Designing a minibinder against Mini-ribonuclease 3

How can a small helical protein grip a surface crowded with both positive and negative charges? That is the problem posed by this site on Mini-ribonuclease 3 from Eubacteriales, where acidic and basic side chains surround a few hydrophobic ones.

Target: MSNEILSAQEIQKMSALALAHIGDAVFELLVRTELCRNGLSVNGNLHKQTVAKVCAPAQAAFLERIFPHLNEQEEAVYRRGRNAHVHAIPQNATRAQYGKATGLEALFGMLYLSGQKERIAQLYAMGREEETNAV

Starting binder: QGISEEEFFSQVIQLIKRFISRIILLLQDIKNLLEEFLSSGGEISLDDFLEQVKDMIDDFMELNIAKFKYLLSQIIKDYLQ

Here is the predicted structure of the unmutated complex.
Amino acid sequence: MSNEILSAQEIQKMSALALAHIGDAVFELLVRTELCRNGLSVNGNLHKQTVAKVCAPAQAAFLERIFPHLNEQEEAVYRRGRNAHVHAIPQNATRAQYGKATGLEALFGMLYLSGQKERIAQLYAMGREEETNAV
Amino acid sequence: QGISEEEFFSQVIQLIKRFISRIILLLQDIKNLLEEFLSSGGEISLDDFLEQVKDMIDDFMELNIAKFKYLLSQIIKDYLQ
Repeated sequence: MSNEILSAQEIQKMSALALAHIGDAVFELLVRTELCRNGLSVNGNLHKQTVAKVCAPAQAAFLERIFPHLNEQEEAVYRRGRNAHVHAIPQNATRAQYGKATGLEALFGMLYLSGQKERIAQLYAMGREEETNAV
Repeated sequence: QGISEEEFFSQVIQLIKRFISRIILLLQDIKNLLEEFLSSGGEISLDDFLEQVKDMIDDFMELNIAKFKYLLSQIIKDYLQ
């Protein structure tokens, strides 16, 4: 995948929702890659398991697990995304869960656009380590 | 090998300073939300504003207290070996 790495100044100029838009794709790619690597074979099961891991409640729990390990920059980007989500609440998530999910996606969007591939892998592994039965 | 007593208290003080810094950031976020509410021309209701403030405070307390306890426990373990 050909990527342009953005400077911190360029990322700071992007809206938190734009970062979350990118991070939504990044996080889903990670989940789908994990599920495919683990040998899931049926389309219905793969889709259902993907939805279970990328929905707002699951992303909120993921964020809670990794938050103690975030540095100051990562926390700041999380807060930007958390604070940007103000009005739409889907039926199966609380406002708090949506805020955390949006903050998580903004964080992963920032990490991706800044080229921090190893950090993404590290945080993803941390968030997955405590889901031993999440297949 | 444990960290020195001097380094232990230095790290605890830095952890406390970081937590206080996060309270200041929370207050700034609430101030920014208040300014947005006041300039909205009624697009944001008072109830929605107050609920968002509550959500910001709850998120801060949940995440930052858990992080403080985790980091403090790591510092203590490093000192006690």

Every structure and outcome here is a computed estimate, not a measurement. Each mutant is built on the best design so far, the baseline, and compared with it. Residues belong to the binder unless marked as the target's.

1. Q: S21 and E36 in helix 1 make no steady contact, and M56 in helix 2 grazes target R82 and N83. Is S21K/E36K/M56L likely to harm binding?

A: No, it is predicted to be neutral. K21 forms a salt bridge with target E72 and D29 gains one with target R82, but D55 loses its backbone hydrogen bond there. The baseline stands.

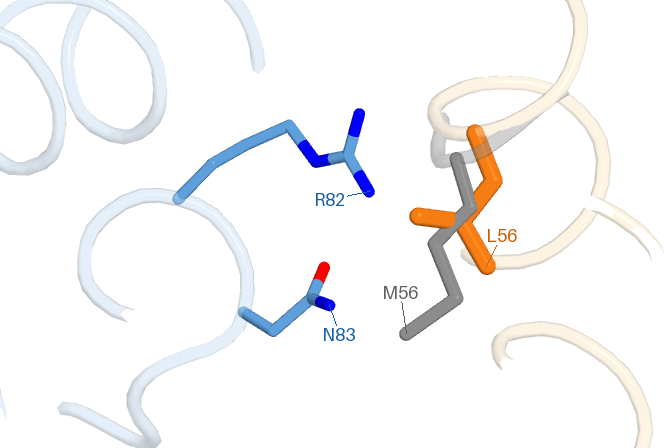
M56L beside target R82 and N83, with the old side chain gray, the new one orange and target residues blue. The close-ups each come from a single predicted structure, whose polar contacts are dashed; a bond that most other predictions lack is treated as absent in the text.

2. Q: R18 has no steady partner, E51 rests on target R95, and L63 in helix 2 nestles among target L63, E64, F67, Y78 and K100. Would R18H/E51D/L63K bind any differently?

A: Yes, far more weakly in the prediction, with no reliable pose. Putting lysine's charge into a largely hydrophobic pocket is a plausible cause.

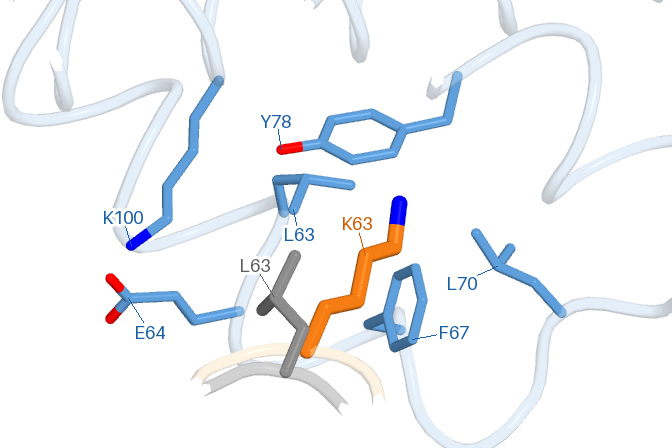
L63K overlaid on the baseline pose, near target L63, F67 and Y78.

3. Q: E62 pairs with target K100 but lies near target E64, and N64 leans on target F67. Briefly, what does E62K/N64I do to binding?

A: It impairs predicted binding. K62 pairs with target E64 and faces target K100, trading one repulsion for another, while I64 still touches target F67. Neither can be blamed alone.

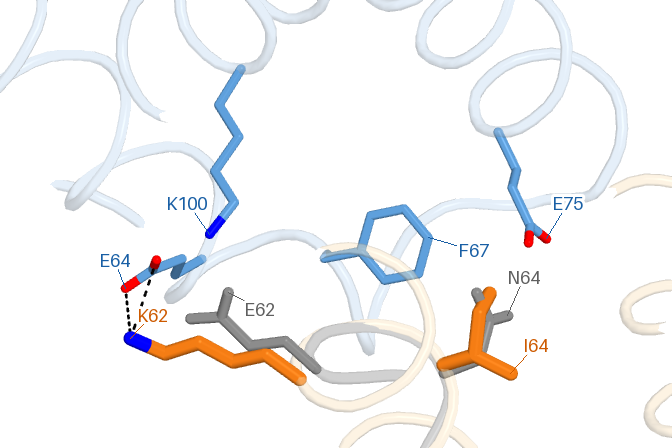
E62K/N64I with target E64, F67, E75 and K100.

4. Q: D29 in helix 1 bonds to target R79 and N83, and D55 in helix 2 to target R95 and the R82 backbone. Where does D29E/D55E stand?

A: Behind the baseline in modelled binding. The bonds survive, but L25 leaves target R79. The longer acids may push the helices slightly off the surface.

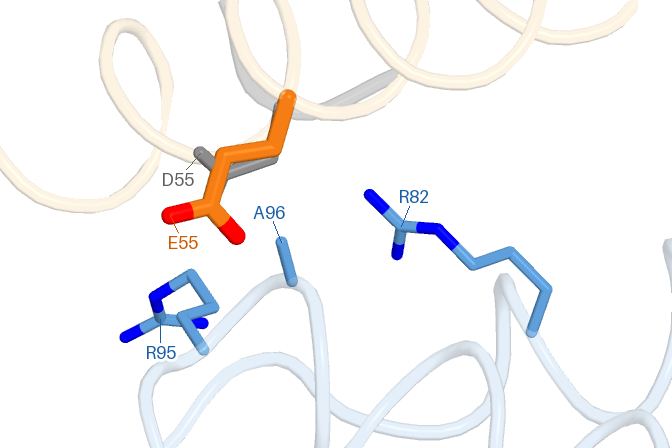
D55E with target R82, R95 and A96.

5. Q: R18 lacks a steady contact, while D29 and E62 form salt bridges with target R79 and K100. Should R18L/D29S/E62L be avoided?

A: Yes, predicted binding drops sharply and no dependable pose emerges. Removing both acids from a surface rich in basic residues may be too costly.

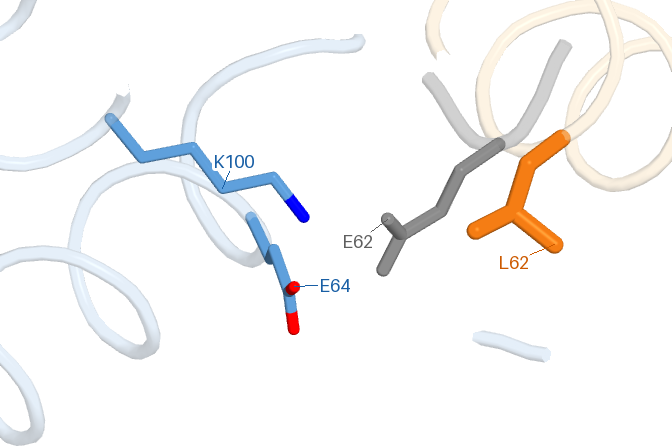
E62L near target E64 and K100.

6. Q: E51 and N64 lie against target R95 and F67, and L71 brushes target P68. Is E51I/N64S/L71M likely to be harmful?

A: Yes, it is expected to weaken binding. I51 and M71 keep similar contacts, but S64 hardly reaches target F67. Serine may be too short here.

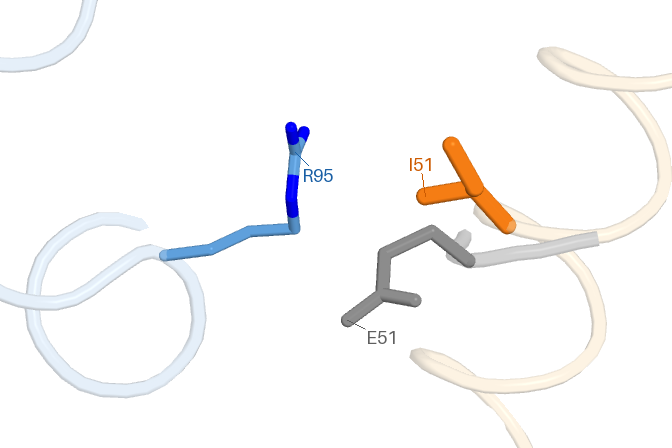
E51I beside target R95.

7. Q: In helix 2, D48 has no steady partner, Q52 skims target R95, and N64 touches target F67. Would D48E/Q52M/N64Q change binding?

A: Yes, it is predicted to bind more strongly and becomes the baseline. Q64 keeps target F67 and adds a hydrogen bond to target E75, against which K67 now packs too. Glutamine's extra reach is a likely contributor, since E48 and M52 show no new contacts.

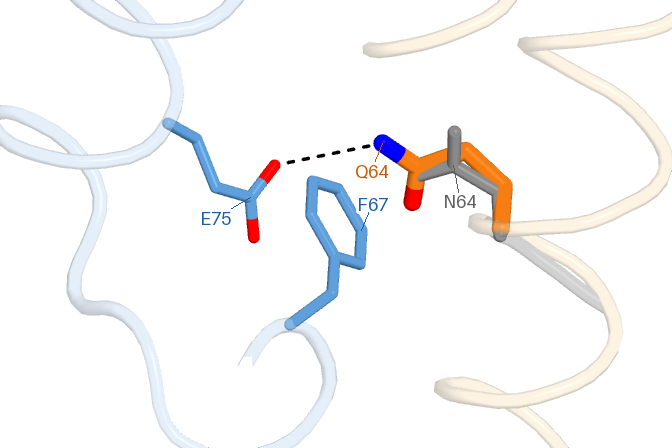
N64Q with target F67 and E75.

8. Q: L25 lies on target R79, and Q64 spans target F67 and E75. In brief, how does L25I/Q64I affect binding?

A: It greatly impairs computed binding. Both isoleucines pack, but I64 cannot hydrogen-bond to target E75. R18 also loses the baseline's salt bridge to that glutamate, and L63 leaves target K100. Losing these polar links probably matters.

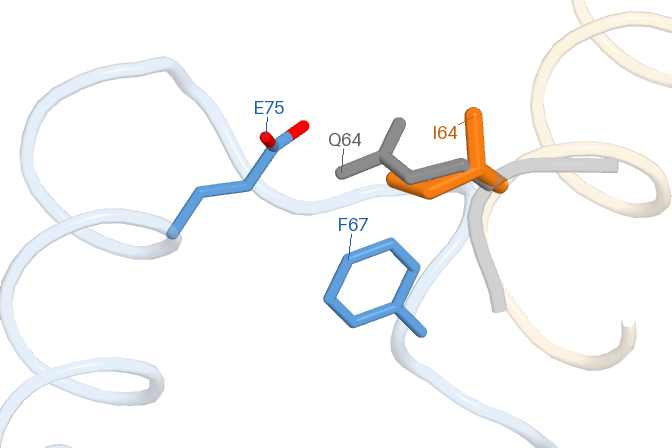
Q64I with target F67 and E75.

9. Q: L25 touches target R79, E51 grazes target R95, and L63 fills its pocket. How does L25Q/E51D/L63E compare with the baseline?

A: It falls far behind in predicted binding. E63 bonds to target Y78 and R82 but loses target L63, E64 and K100. D59 loses its bond to target Y78, and Q25 scarcely meets target R79. New polar bonds apparently cannot make up for the lost packing.

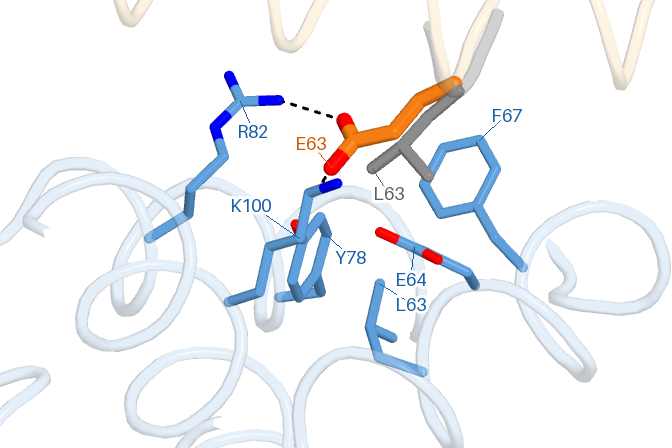
L63E with target L63, F67, Y78 and R82.

10. Q: D29 bonds to target R79 and N83, L63 occupies the pocket, and Y70 covers target P68 and H69. Is D29E/L63N/Y70L one to avoid?

A: Yes, modelled binding falls steeply. E29 and L70 keep those partners, but N63 touches only target F67, and D55 loses its salt bridge to target R95. Asparagine is probably too small and polar for the pocket.

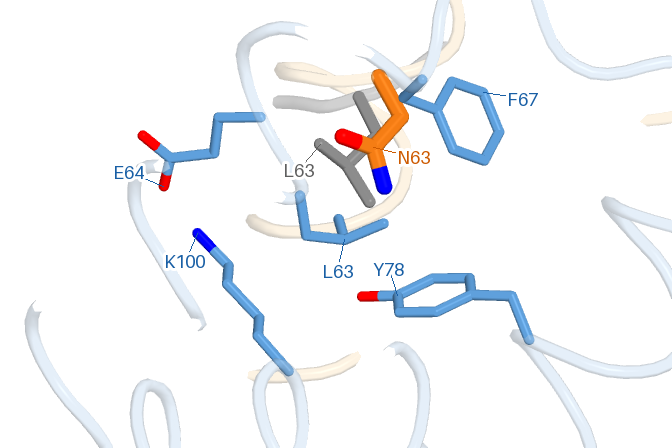
L63N with target L63, F67 and Y78.

11. Q: R18 pairs with target E75, and L63 sits in its pocket. Is R18L/L63I likely to hurt binding?

A: Yes, severely, according to the prediction. L18 has no steady partner, and I63 retains only target F67 and Y78. Leucine's shape may matter as well as its hydrophobicity, though the lost salt bridge could also be responsible.

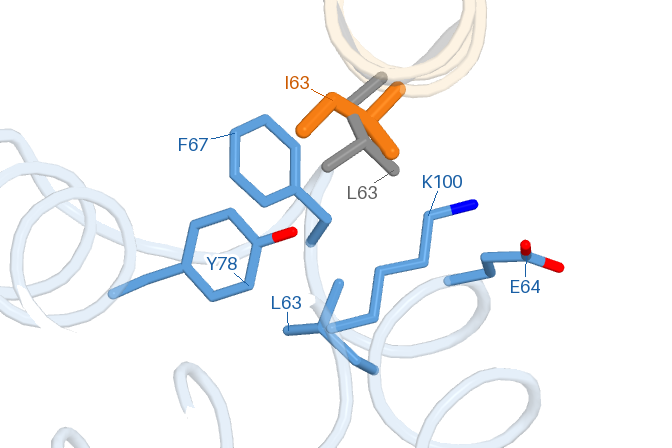
L63I with target L63, F67 and Y78.

12. Q: L15 in helix 1 has no steady contact, and M56 now rests on target N83. Would L15N/M56L bind differently?

A: Yes, more strongly in the model, so it becomes the baseline. L56 packs against target R82, which gains a salt bridge from D29, while N15 makes no steady contact. Leucine may steady the arginine, but M56L was also part of the neutral first mutant, so the credit is uncertain.

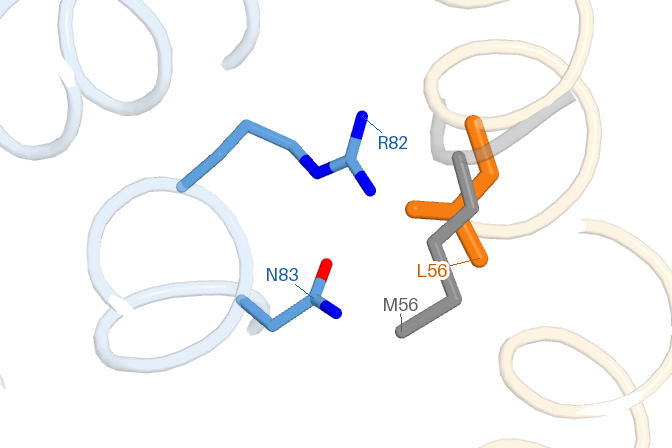
M56L with target R82 and N83.

13. Q: E62 pairs with target K100, and Y70 covers target P68 and H69. K67 packs on target F67 and P68 and bonds to target E75 and the L70 backbone. In short, what does E62K/K67F/Y70I do?

A: It badly impairs predicted binding. F67 and I70 of the binder touch only target P68, K62 faces target K100, and Q64 loses both partners. A phenyl ring cannot supply lysine's polar bonds, which likely contributes.

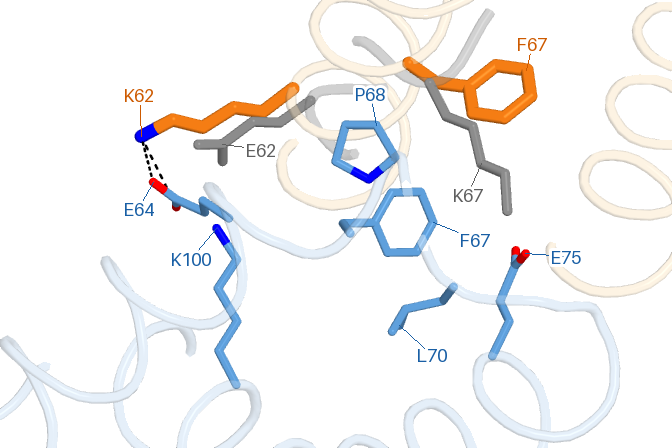
E62K/K67F with target E64, F67, P68, E75 and K100.

14. Q: Neither I13 in helix 1 nor L50 in helix 2 steadily touches the target. Where does I13A/L50I stand?

A: Level in computed binding, so the baseline stays. Both positions remain outside the interface, which probably explains the tolerance.

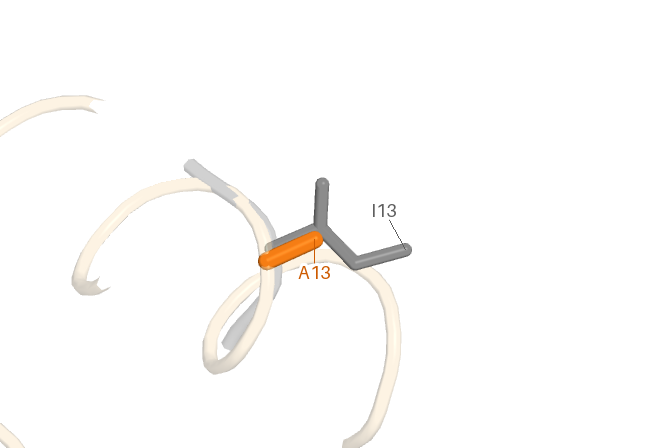
I13A, with no target residue close enough to draw.

15. Q: R22 pairs with target E75, and D59 bonds to target Y78 and R82. Should R22S/D59E be avoided?

A: Not necessarily: it is predicted to be neutral and is not carried forward. S22 gives up the salt bridge, while E59 keeps both bonds and adds packing on target Y78 and K100. These effects may cancel, or both may be small.

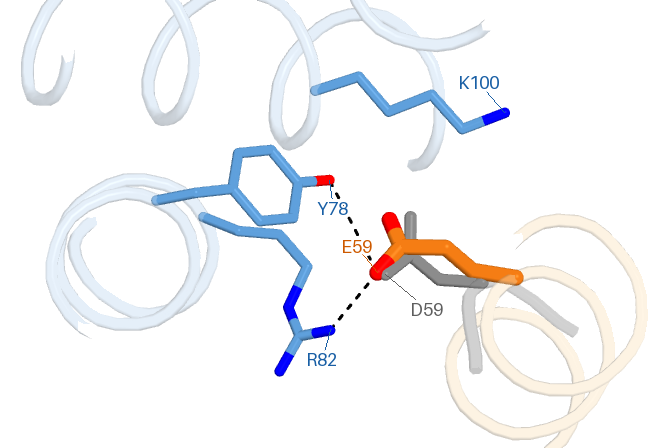
D59E with target Y78, R82 and K100.

16. Q: L56 lies on target R82, and Q64 contacts target F67 and E75. Is L56F/Q64H likely to harm binding?

A: Yes, binding is expected to weaken. F56 spreads onto target N83 and V86, but H64 lacks the hydrogen bond to target E75. That bond may be worth more than the added packing.

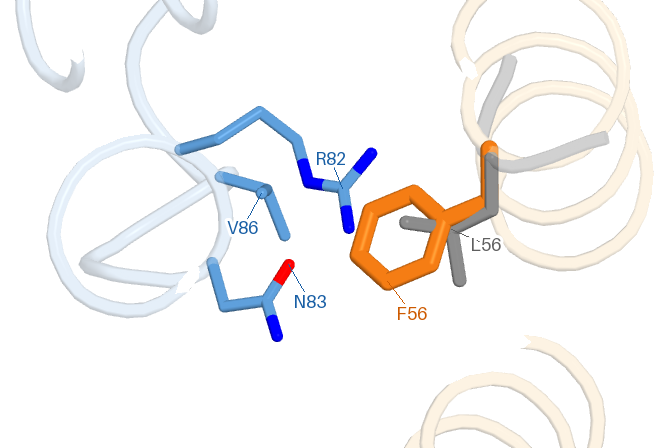
L56F with target R82, N83 and V86.

17. Q: D29, D55 and D59 form salt bridges with target R79, R82 and R95. Would D29S/D55W/D59Q alter binding?

A: Yes, it is predicted to bind much more weakly. W55 packs broadly, including on target V86 and A96, and Q59 still bonds to target Y78, but these salt bridges all vanish. Bulk seems a poor substitute for charge beside these arginines.

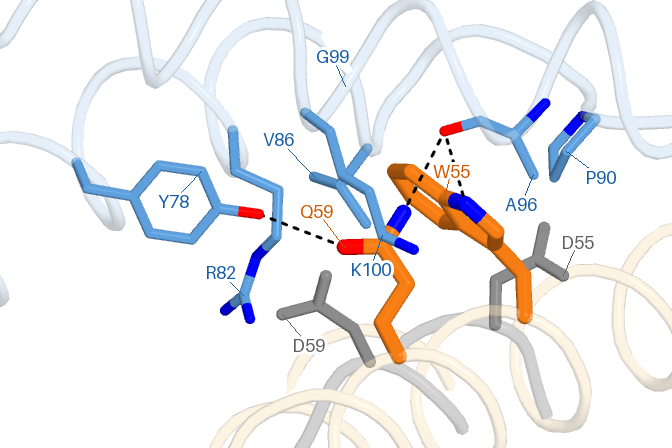
D55W/D59Q with target Y78, R82, V86, A96 and K100.

18. Q: L25 rests on target R79, and E36 just reaches target H87. Briefly, how does L25M/E36F affect binding?

A: It has essentially no predicted effect, and the baseline remains. M25 keeps the contact, and F36 packs on target V86 and H87, perhaps too far out on the rim to help.

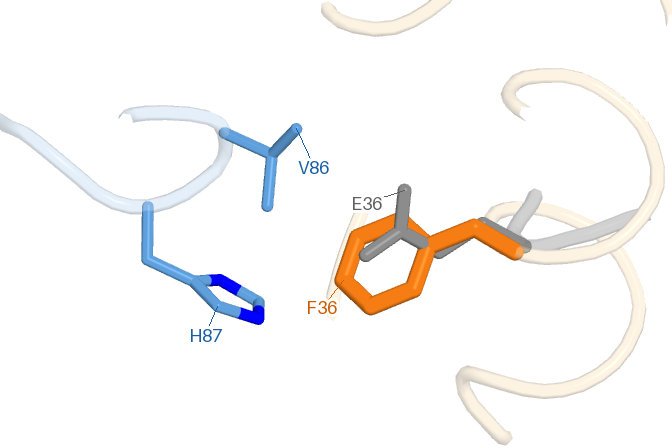
E36F with target V86 and H87.

19. Q: E62 sits between target E64 and K100, and A66 brushes target P68. Where does E62T/A66Q stand?

A: Level with the baseline in predicted binding, so it is not adopted. T62 sheds both an attraction and a repulsion, which may balance. Q66 packs on target P68 and bonds to the target's E64 backbone without evident gain.

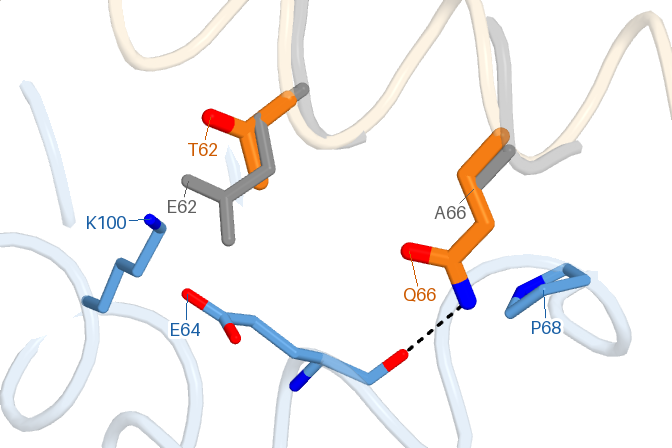
E62T/A66Q with target E64, P68 and K100.

The best design overall is mutant 12, which carries L15N/D48E/Q52M/M56L/N64Q. It is predicted to bind better than the start, with a confidently modelled interface.

Final binder: QGISEEEFFSQVIQNIKRFISRIILLLQDIKNLLEEFLSSGGEISLDEFLEMVKDLIDDFMELQIAKFKYLLSQIIKDYLQ

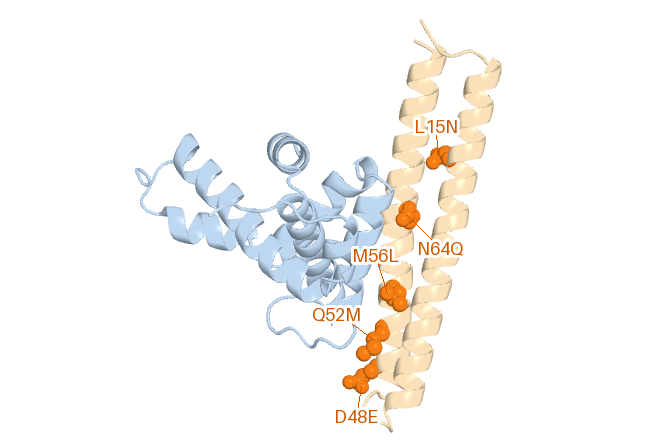
The final complex, with the target pale blue, the binder pale orange and side chains changed from the start as orange spheres.

What does this target want? Since replacements came in groups, the advice for each position is an inference. The predictions favor leucine at binder position 63, seated among target L63, F67 and Y78. They favor Q64 and K67, which combine packing on target F67 with bonds to target E75, and Y70 over target P68 and H69. Acids at 29, 55 and 59 should meet target R79, R95 and R82, preferably aspartate at the first two. Leucine or methionine suits position 25, and leucine suits 56. R18 is worth keeping near target E75, whereas R22 and E62 appear more negotiable.

The predictions argue against charged, polar or beta-branched residues at 63, side chains at 64 that miss target E75, and stripping away the acids that face the target's arginines. Extra contacts from bulky aromatic side chains bring no predicted gain in these mutants.